Engineer: The target is bacterial molybdenum cofactor biosynthesis protein B: MIRTAIVTLSDKGSKGEREDKSGEIIRTMLQQINTSIVAYEIIPDEKDLIIKKLREFSKLSDLIITTGGTGVGPRDITPEATRAVIEKELPGFGEAMRMEGMKHTPRAMGSRAVAGIYRQTLIINLPGSPKGVAENLSVVLPVIPHTINLIKGTVTDCAKDREQHPHR

The starting binder is a nanobody, numbered sequentially along its chain: EVQLVESGGGLVQPGGSLRLSCAASGFIFEYNDMSWVRQAPGKGLEWIGRINVLGRTKYNPSLKSLVTISRDNSKNTLYLQMNSLRAEDTATYYCARTQYTPDYEMLIWGQGTTVTVSS

Folding the sequences together gives this model.
Amino acid sequence: MIRTAIVTLSDKGSKGEREDKSGEIIRTMLQQINTSIVAYEIIPDEKDLIIKKLREFSKLSDLIITTGGTGVGPRDITPEATRAVIEKELPGFGEAMRMEGMKHTPRAMGSRAVAGIYRQTLIINLPGSPKGVAENLSVVLPVIPHTINLIKGTVTDCAKDREQHPHR
Amino acid sequence: EVQLVESGGGLVQPGGSLRLSCAASGFIFEYNDMSWVRQAPGKGLEWIGRINVLGRTKYNPSLKSLVTISRDNSKNTLYLQMNSLRAEDTATYYCARTQYTPDYEMLIWGQGTTVTVSS
């Protein structure tokens, strides 16, 4: 069971002025891994608050998914807050997500999404839009369970992984 | 409740083709990756392939040239096209919601549809 926190970064959403459709899609797609949502919060695009929340939620979760604040706008600060928290960056996650995004629009080049590890928690930034969430999460979702097992030291047999891998 | 209903199985001659369907209900089909698996008589489960929410497919390398998976989200339906069928393709074919967990204990399957390839 993967304990997951979802953090939506949205100035309007945190004031109740916008529905969090992206958070709903994340929740639905995460049903494809053995996950329990242990925390969910919509907060404004404020660096110090994001840092505080990521550290707070890491204490109760194996996975933190953020949505929003990954572009180049003046309020977009999620990657900088995430980098201030993580101890190891996983650049392959961001690379794979941007490559998929660019199949749909060249504007995906502007995505600054980060993935990394804080303590024993995997943190992954997703775009703010519902479409961007579906596109990016689809790419990384298959490898999240294995990555978390590696972080926690619960996977020790690569030959067993190959036999259990039904080419998902 | 979640339901997956496979159809389109039957008797087919070697070298023939067949299209299987899987009607889905009780969950948000468009945000779920979907898989096909099969079980030959007296054998274990064999993964055929999956299709993700974007329509990207991945196949068992040994079956890749013989099968095509597609989906129609407007009809909540998953498809498996099989070509150049052989006697060893005789099996019960199941659709499933894809799970990326090692234990595979939370899989949701249909009842299956039987394909018999025989002269």

Analyst: All structures and binding effects here are inferred by computation, not measured.

Engineer: Binder Tyr100 shares a backbone hydrogen bond with target Gln32 and packs against it, Leu141 and Pro142. Binder Val53 grazes the target, and Met106 makes no lasting contact. Does binding survive V53Q/Y100N/M106L intact?

Analyst: No, predicted binding weakens greatly, and no reliable pose emerges. Losing the tyrosine ring may be responsible, but the three changes can't be separated here.

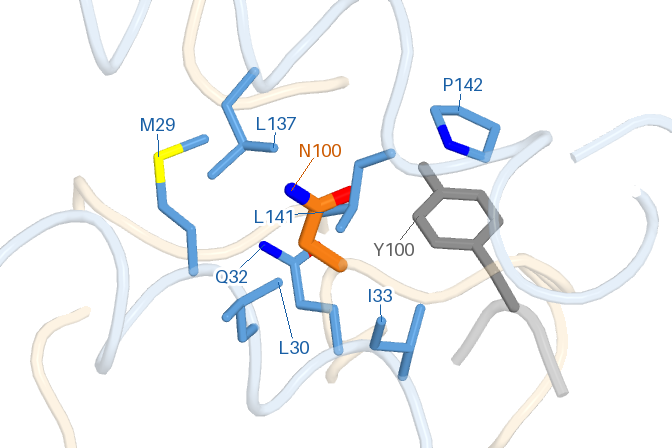
Y100N laid onto the earlier pose, with the old side chain gray, the new one orange, and target residues including Gln32, Leu141 and Pro142 blue. These views use one predicted model apiece and draw its polar contacts as dashes; the text goes by what most predictions agree on, which may be fewer bonds.

Engineer: Binder Gln99 hydrogen-bonds to the target's Gln31 backbone and rests against its Gln32. Does Q99W bind more tightly than the working design?

Analyst: No, predicted binding is essentially unchanged. The pose shifts, the tryptophan lies against target Ile33 and Asn34, and binder Tyr100 leaves target Leu141. The new packing may simply offset what is lost.

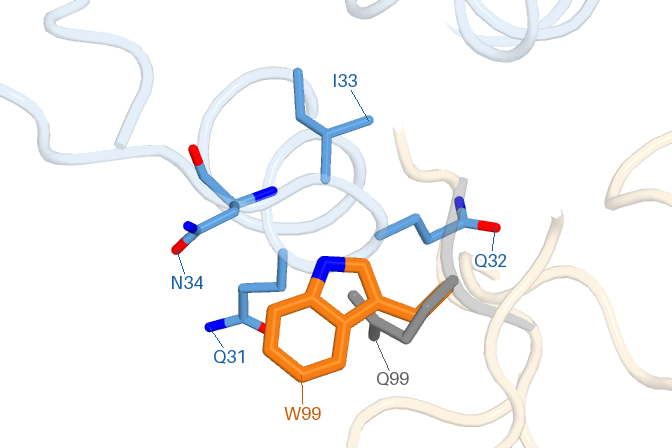
Q99W beside target Gln31, Gln32, Ile33 and Asn34.

Engineer: Binder Asp33 and Tyr100 both hydrogen-bond through their backbones to target Gln32, while binder Leu54 lies against target Glu100, Glu135 and Ser138. Would D33T/L54K/Y100V be a gain or a loss?

Analyst: A large predicted loss, with no dependable placement on the target. Three contacting residues change together, so none can be singled out.

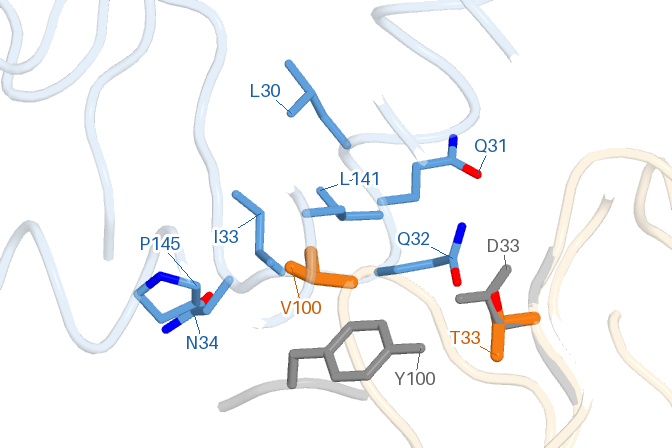
Y100V and D33T laid onto the earlier pose, near target Gln32, Ile33 and Leu141.

Engineer: Binder Lys58 rests against target Arg168. How does binding shift, if at all, with K58Y?

Analyst: It doesn't shift appreciably in the prediction. The tyrosine finds no consistent partner, suggesting that the lysine's contact is dispensable.

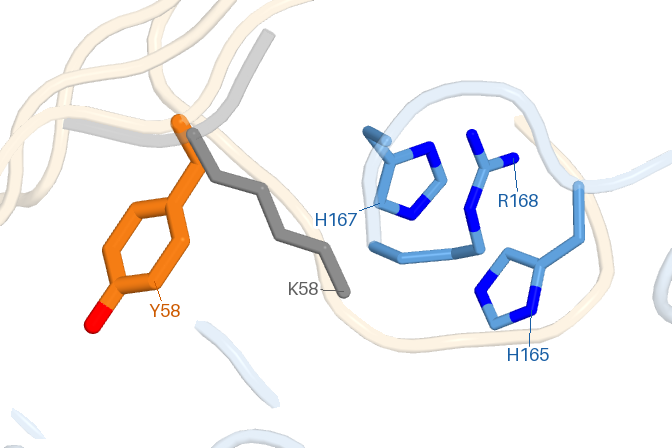
K58Y with target His165, His167 and Arg168.

Engineer: Binder Thr98, in CDR3, only brushes target Gln32. Is T98I worth pursuing for binding?

Analyst: Yes, it is predicted to bind better and becomes the working design. The isoleucine still only brushes Gln32, but the pose moves. Binder Tyr31 gains target Met29, and binder Pro102 packs against target Pro145 and makes a backbone hydrogen bond to His146. Binder Tyr100 gives up target Leu141, and binder Thr101 leaves target Ile33 and Asn34. The benefit is probably indirect, through how the loop sits.

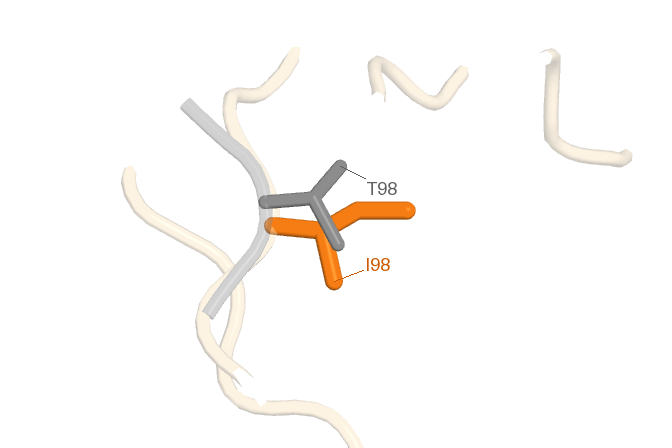
T98I, with no target residue near enough to draw.

Engineer: Binder Arg56 forms a salt bridge with target Glu100 but sits near the positive target Lys103. Does R56N bind more tightly or more loosely than the working design?

Analyst: Neither; it is expected to bind about as well. Asparagine hydrogen-bonds to Glu100, and relief from charge repulsion may compensate for the missing salt bridge. Arginine stays.

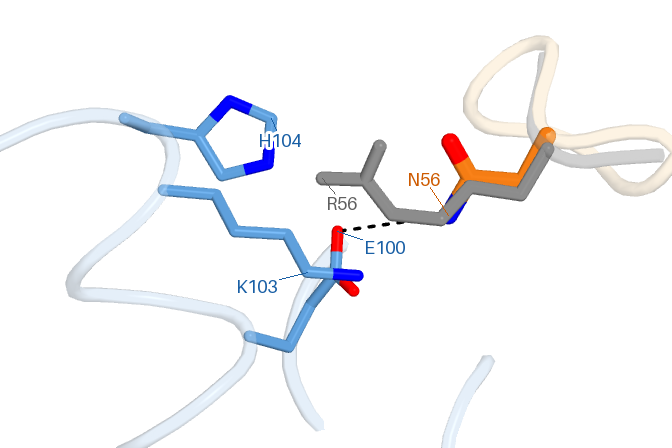
R56N near target Glu100, Lys103 and His104.

Engineer: Binder Tyr31 covers target Ile25, Thr28 and Met29, and binder Tyr100 meets target Pro142; both backbones bond to target Gln32. Binder Asp103 touches target Thr156. Does binding survive Y31L/Y100E/D103N intact?

Analyst: No, computed binding weakens sharply, leaving no trustworthy pose. Removing two interface rings is a plausible cause, though neither loss is isolated.

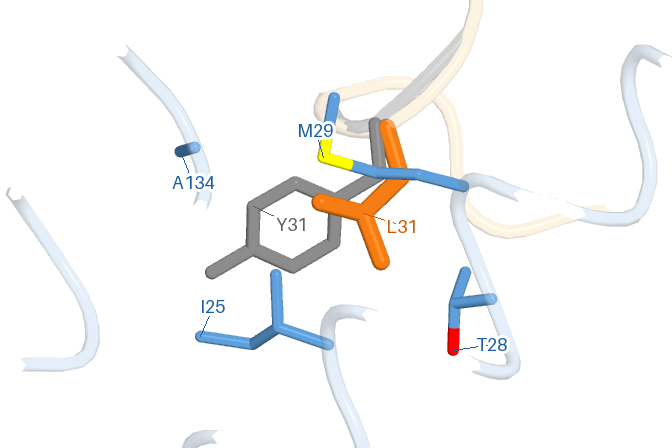
Y31L laid onto the earlier pose, near target Ile25, Thr28 and Met29.

Engineer: Binder Glu105 just grazes target His165. Does E105L bind more tightly than the working design?

Analyst: No, modelled binding is essentially unchanged. The leucine has no stable contact, so this position probably contributes little.

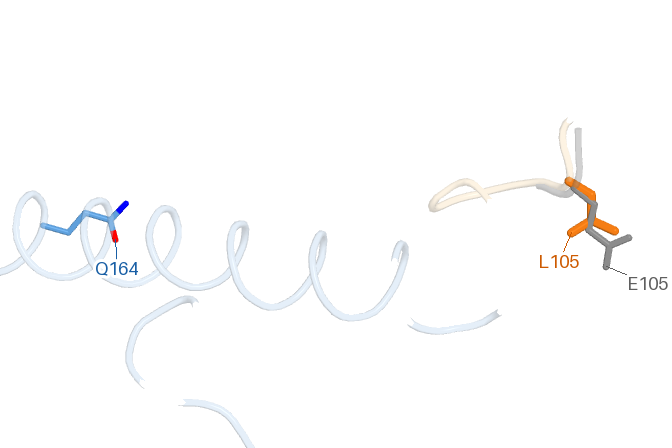
E105L with target Gln164.

Engineer: Binder Tyr100 pairs backbones with target Gln32 and leans on target Pro142. Would Y100V alone be a gain or a loss?

Analyst: A large predicted loss, and the binder can't be placed with confidence. This change is enough by itself. Short, branched valine probably can't fill the space the ring occupies.

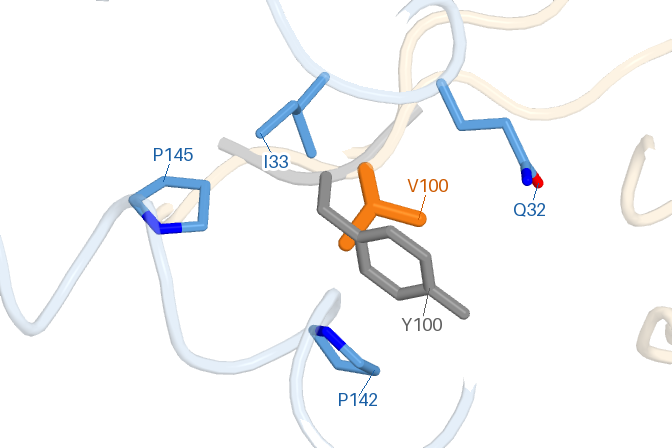
Y100V with target Gln32, Ile33, Pro142 and Pro145.

Engineer: Binder Tyr104 makes only glancing contact with target His167. How does binding shift, if at all, with Y104G?

Analyst: Predicted binding shifts upward, so Y104G joins T98I in the working design. Glycine makes no lasting contact, and the contacts don't explain the gain. Less bulk or more backbone freedom might help CDR3 settle.

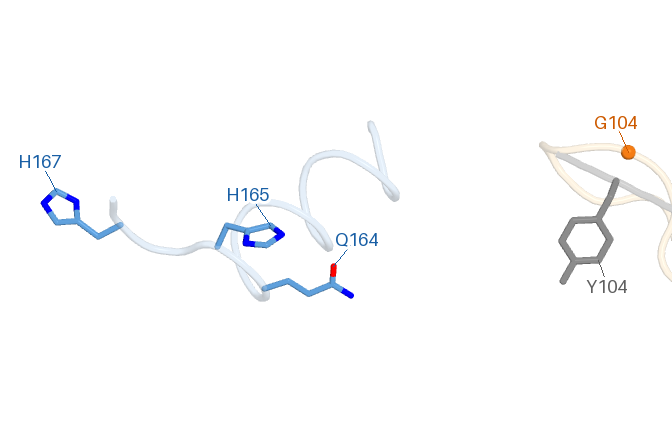
Y104G with target Gln164, His165 and His167.

Engineer: Binder Arg56 still pairs with target Glu100, close to Lys103. Is R56P worth pursuing?

Analyst: No, it is predicted to bind far worse. Proline loses steady contact with the target. Unlike asparagine, it can't donate a hydrogen bond to Glu100, and its rigid ring may also distort CDR2.

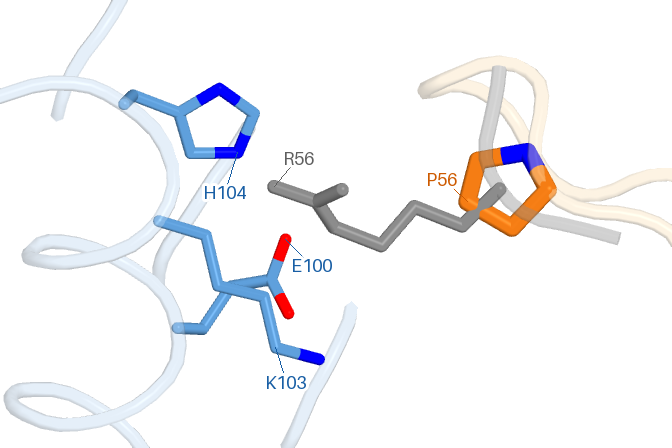
R56P near target Glu100, Lys103 and His104.

Engineer: Binder Tyr100 now packs against target Gln32 and Pro142, keeping its backbone bond. Does Y100M bind more tightly or more loosely than the working design?

Analyst: Far more loosely, by prediction. Yet methionine keeps those contacts and adds target Ile33 and Leu141. Binder Asn32 and Gln99 also gain interactions with target Gln32, and binder Arg56 with target His104. The contacts don't account for the loss; perhaps a flexible chain can't replace a flat, rigid ring here.

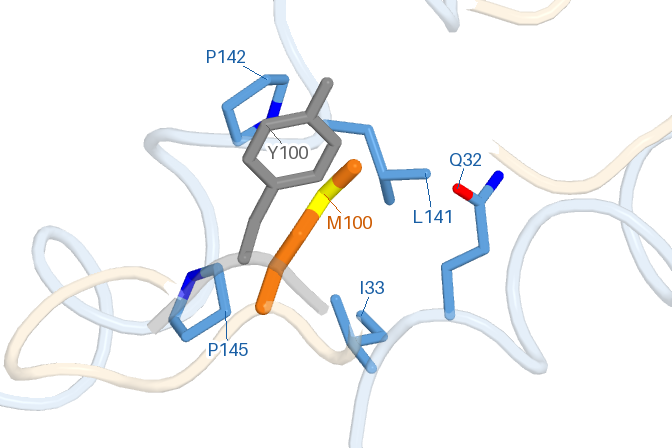
Y100M among target Gln32, Ile33, Leu141 and Pro142.

Engineer: Binder Asn32 skims target Gln32, and binder Leu54 meets target Glu100, Glu135 and Ser138. Binder Pro102 rests on target Pro145 and Asn149, with a backbone bond to His146. Does binding survive N32P/L54I/P102S intact?

Analyst: No, predicted binding weakens greatly. Binder Ser102 keeps the proline's contacts, but Ile54 retains only target Glu135. Binder Pro32 packs against target Gln32, binder Gln99 bonds to that residue's backbone, and binder Val53 gains target Ala134. Reduced packing at binder position 54 or altered loop shapes from the proline changes could be the cause.

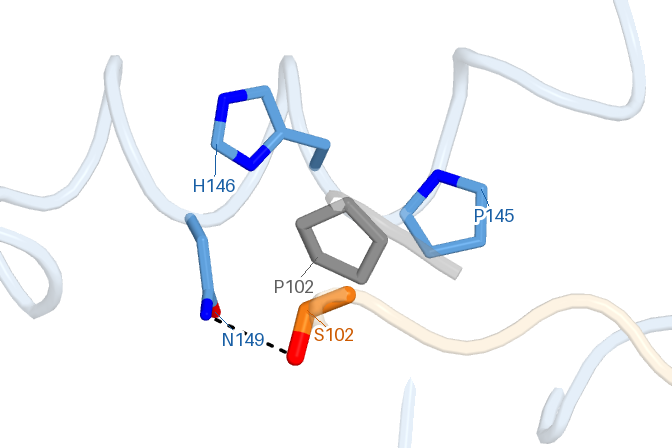
P102S beside target Pro145, His146 and Asn149.

Engineer: Binder Tyr31 spans target Ile25, Thr28 and Met29, and its backbone bonds to target Gln32. Does Y31V bind more tightly than the working design?

Analyst: No; computed binding is much weaker. Valine keeps the hydrogen bond but packs only against Thr28, while binder Arg56 gains contact with target Lys103. Valine seems too small to cover this face of the helix.

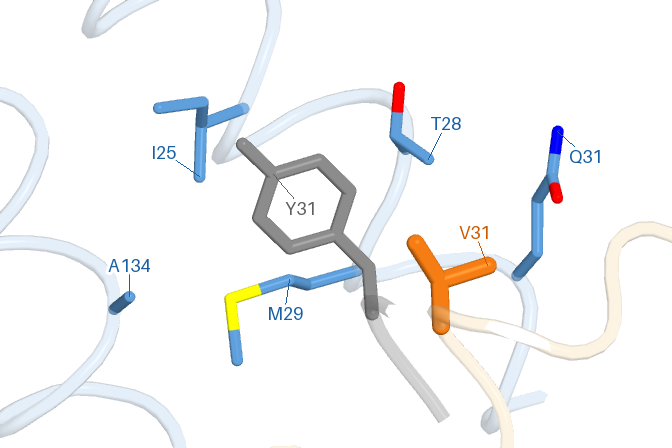
Y31V facing target Ile25, Thr28 and Met29.

Engineer: Target Gln32 is grazed by binder Asn32 and held by binder Asp33 through packing and a backbone bond. Binder Arg56 has its salt bridge. Would N32T/D33N/R56S be a gain or a loss?

Analyst: A large predicted loss. Binder Thr32 packs against target Gln32, binder Asn33 keeps the backbone bond and adds a hydrogen bond to target Ser138, and binder Ser56 bonds to target Glu100. Binder Val53, Gln99 and Tyr100 gain contacts, while Leu54 loses target Ser138. None of this clearly explains so large a drop.

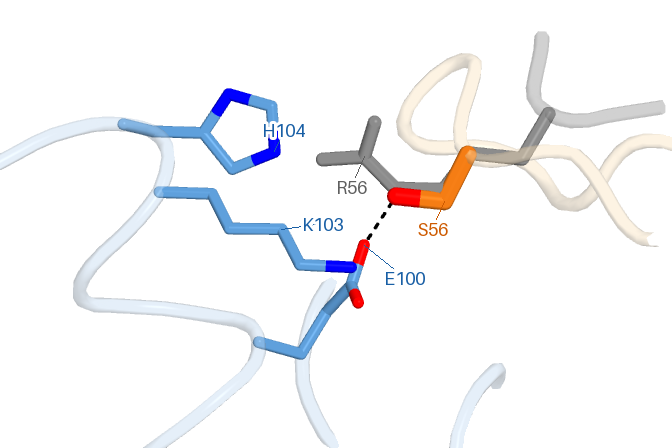
R56S near target Glu100, Lys103 and His104.

Engineer: Binder Glu30 has no regular partner, binder Asn32 skims target Gln32, and binder Val53 lightly touches target Met29, Gln32, Ala134 and Ser138. How does binding shift, if at all, with E30R/N32T/V53I?

Analyst: It shifts upward in the prediction, and all three changes enter the working design. Binder Ile53 now packs against target Met29, Ala134 and Ser138, whereas binder Arg30 and Thr32 engage no more than their predecessors. Isoleucine's extra carbon plausibly fills a gap, but no variant isolates it.

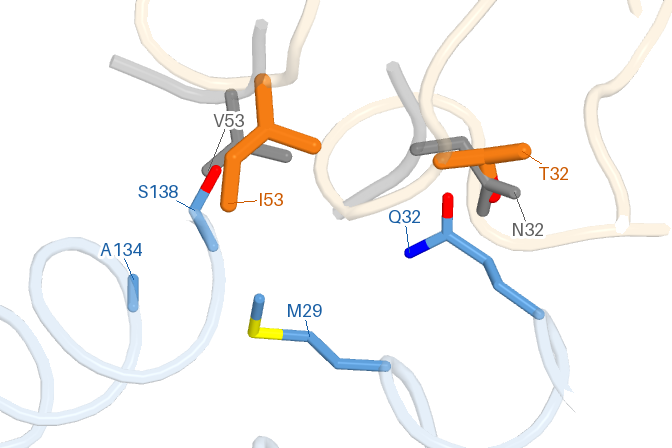
V53I and N32T with target Met29, Gln32, Ala134 and Ser138.

Engineer: Binder Arg56 remains paired with target Glu100, near Lys103. Is R56I worth pursuing?

Analyst: No, it is expected to bind worse. Isoleucine scarcely reaches Glu100 and offers it no hydrogen bond. Together with asparagine and proline, this suggests that a polar partner matters, although the serine-containing variant shows it is no guarantee.

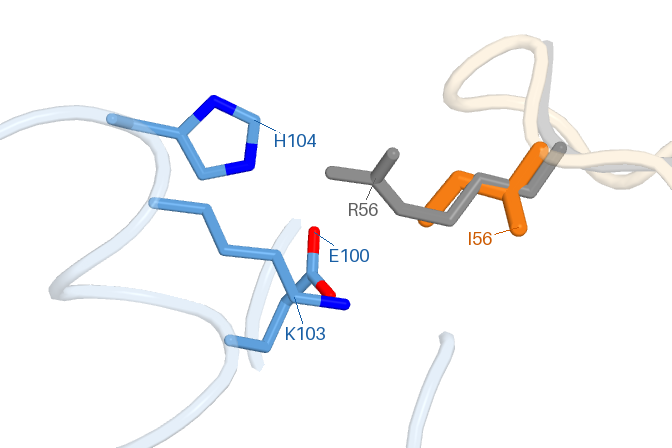
R56I near target Glu100, Lys103 and His104.

Engineer: Binder Tyr31 covers target Ile25, Thr28 and Met29, binder Gln99 bonds to target Gln31, and binder Tyr100 meets target Pro142. All three engage target Gln32. Does Y31A/Q99R/Y100M bind more tightly or more loosely than the working design?

Analyst: Much more loosely, as modelled, and the pose shifts. Binder Ala31 loses target Ile25, binder Arg99 makes only faint contacts, and binder Met100 adds packing against target Gln32 and Leu141. Binder Arg56 bonds to target His104, while binder Leu54 leaves target Glu100. The result fits the losses predicted when either tyrosine is replaced alone, though each change's share is unknown.

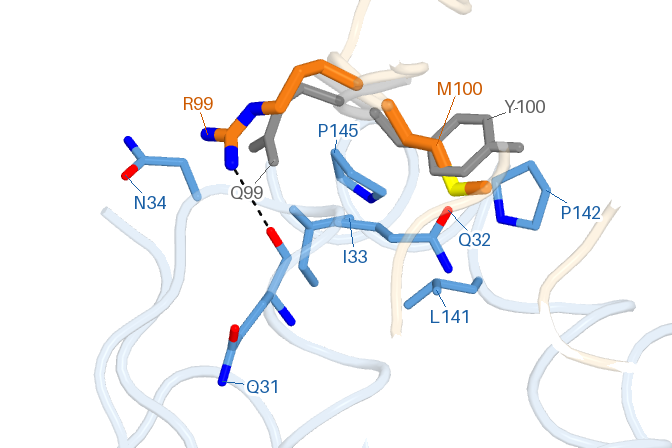
Y100M and Q99R with target Gln31, Gln32, Leu141 and Pro142.

Engineer: Which design is best overall?

Analyst: The one carrying E30R/N32T/V53I/T98I/Y104G, which has a confidently modelled interface and is predicted to bind far better than the start: EVQLVESGGGLVQPGGSLRLSCAASGFIFRYTDMSWVRQAPGKGLEWIGRINILGRTKYNPSLKSLVTISRDNSKNTLYLQMNSLRAEDTATYYCARIQYTPDGEMLIWGQGTTVTVSS

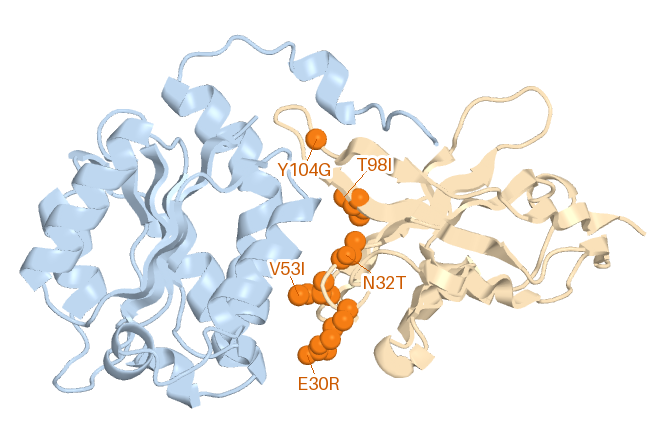
The final complex, with the target pale blue, the binder pale orange and the side chains that differ from the start as orange spheres.

Engineer: What does this target want from a binder?

Analyst: The predictions favor a binder that surrounds target Gln32 with backbone hydrogen bonds from its own Tyr31, Asp33 and Tyr100. Both tyrosines appear to need their rings, Tyr31 over target Ile25, Thr28 and Met29, and Tyr100 against target Pro142. Binder Pro102 extends the interface to target Pro145, His146 and Asn149.

In CDR2, the favored design packs aliphatic Ile53 and Leu54 around target Ser138 and offers target Glu100 a hydrogen-bond donor, arginine or asparagine, at binder position 56. In CDR3, Ile98 and Gly104 improve predicted binding with little or no direct contact. Binder positions 58, 99 and 105 each tolerate a substitution without benefit.

The predictions argue against replacing either interface tyrosine with a smaller or more flexible residue, putting proline or isoleucine at binder position 56, and assuming that more contacts mean tighter binding.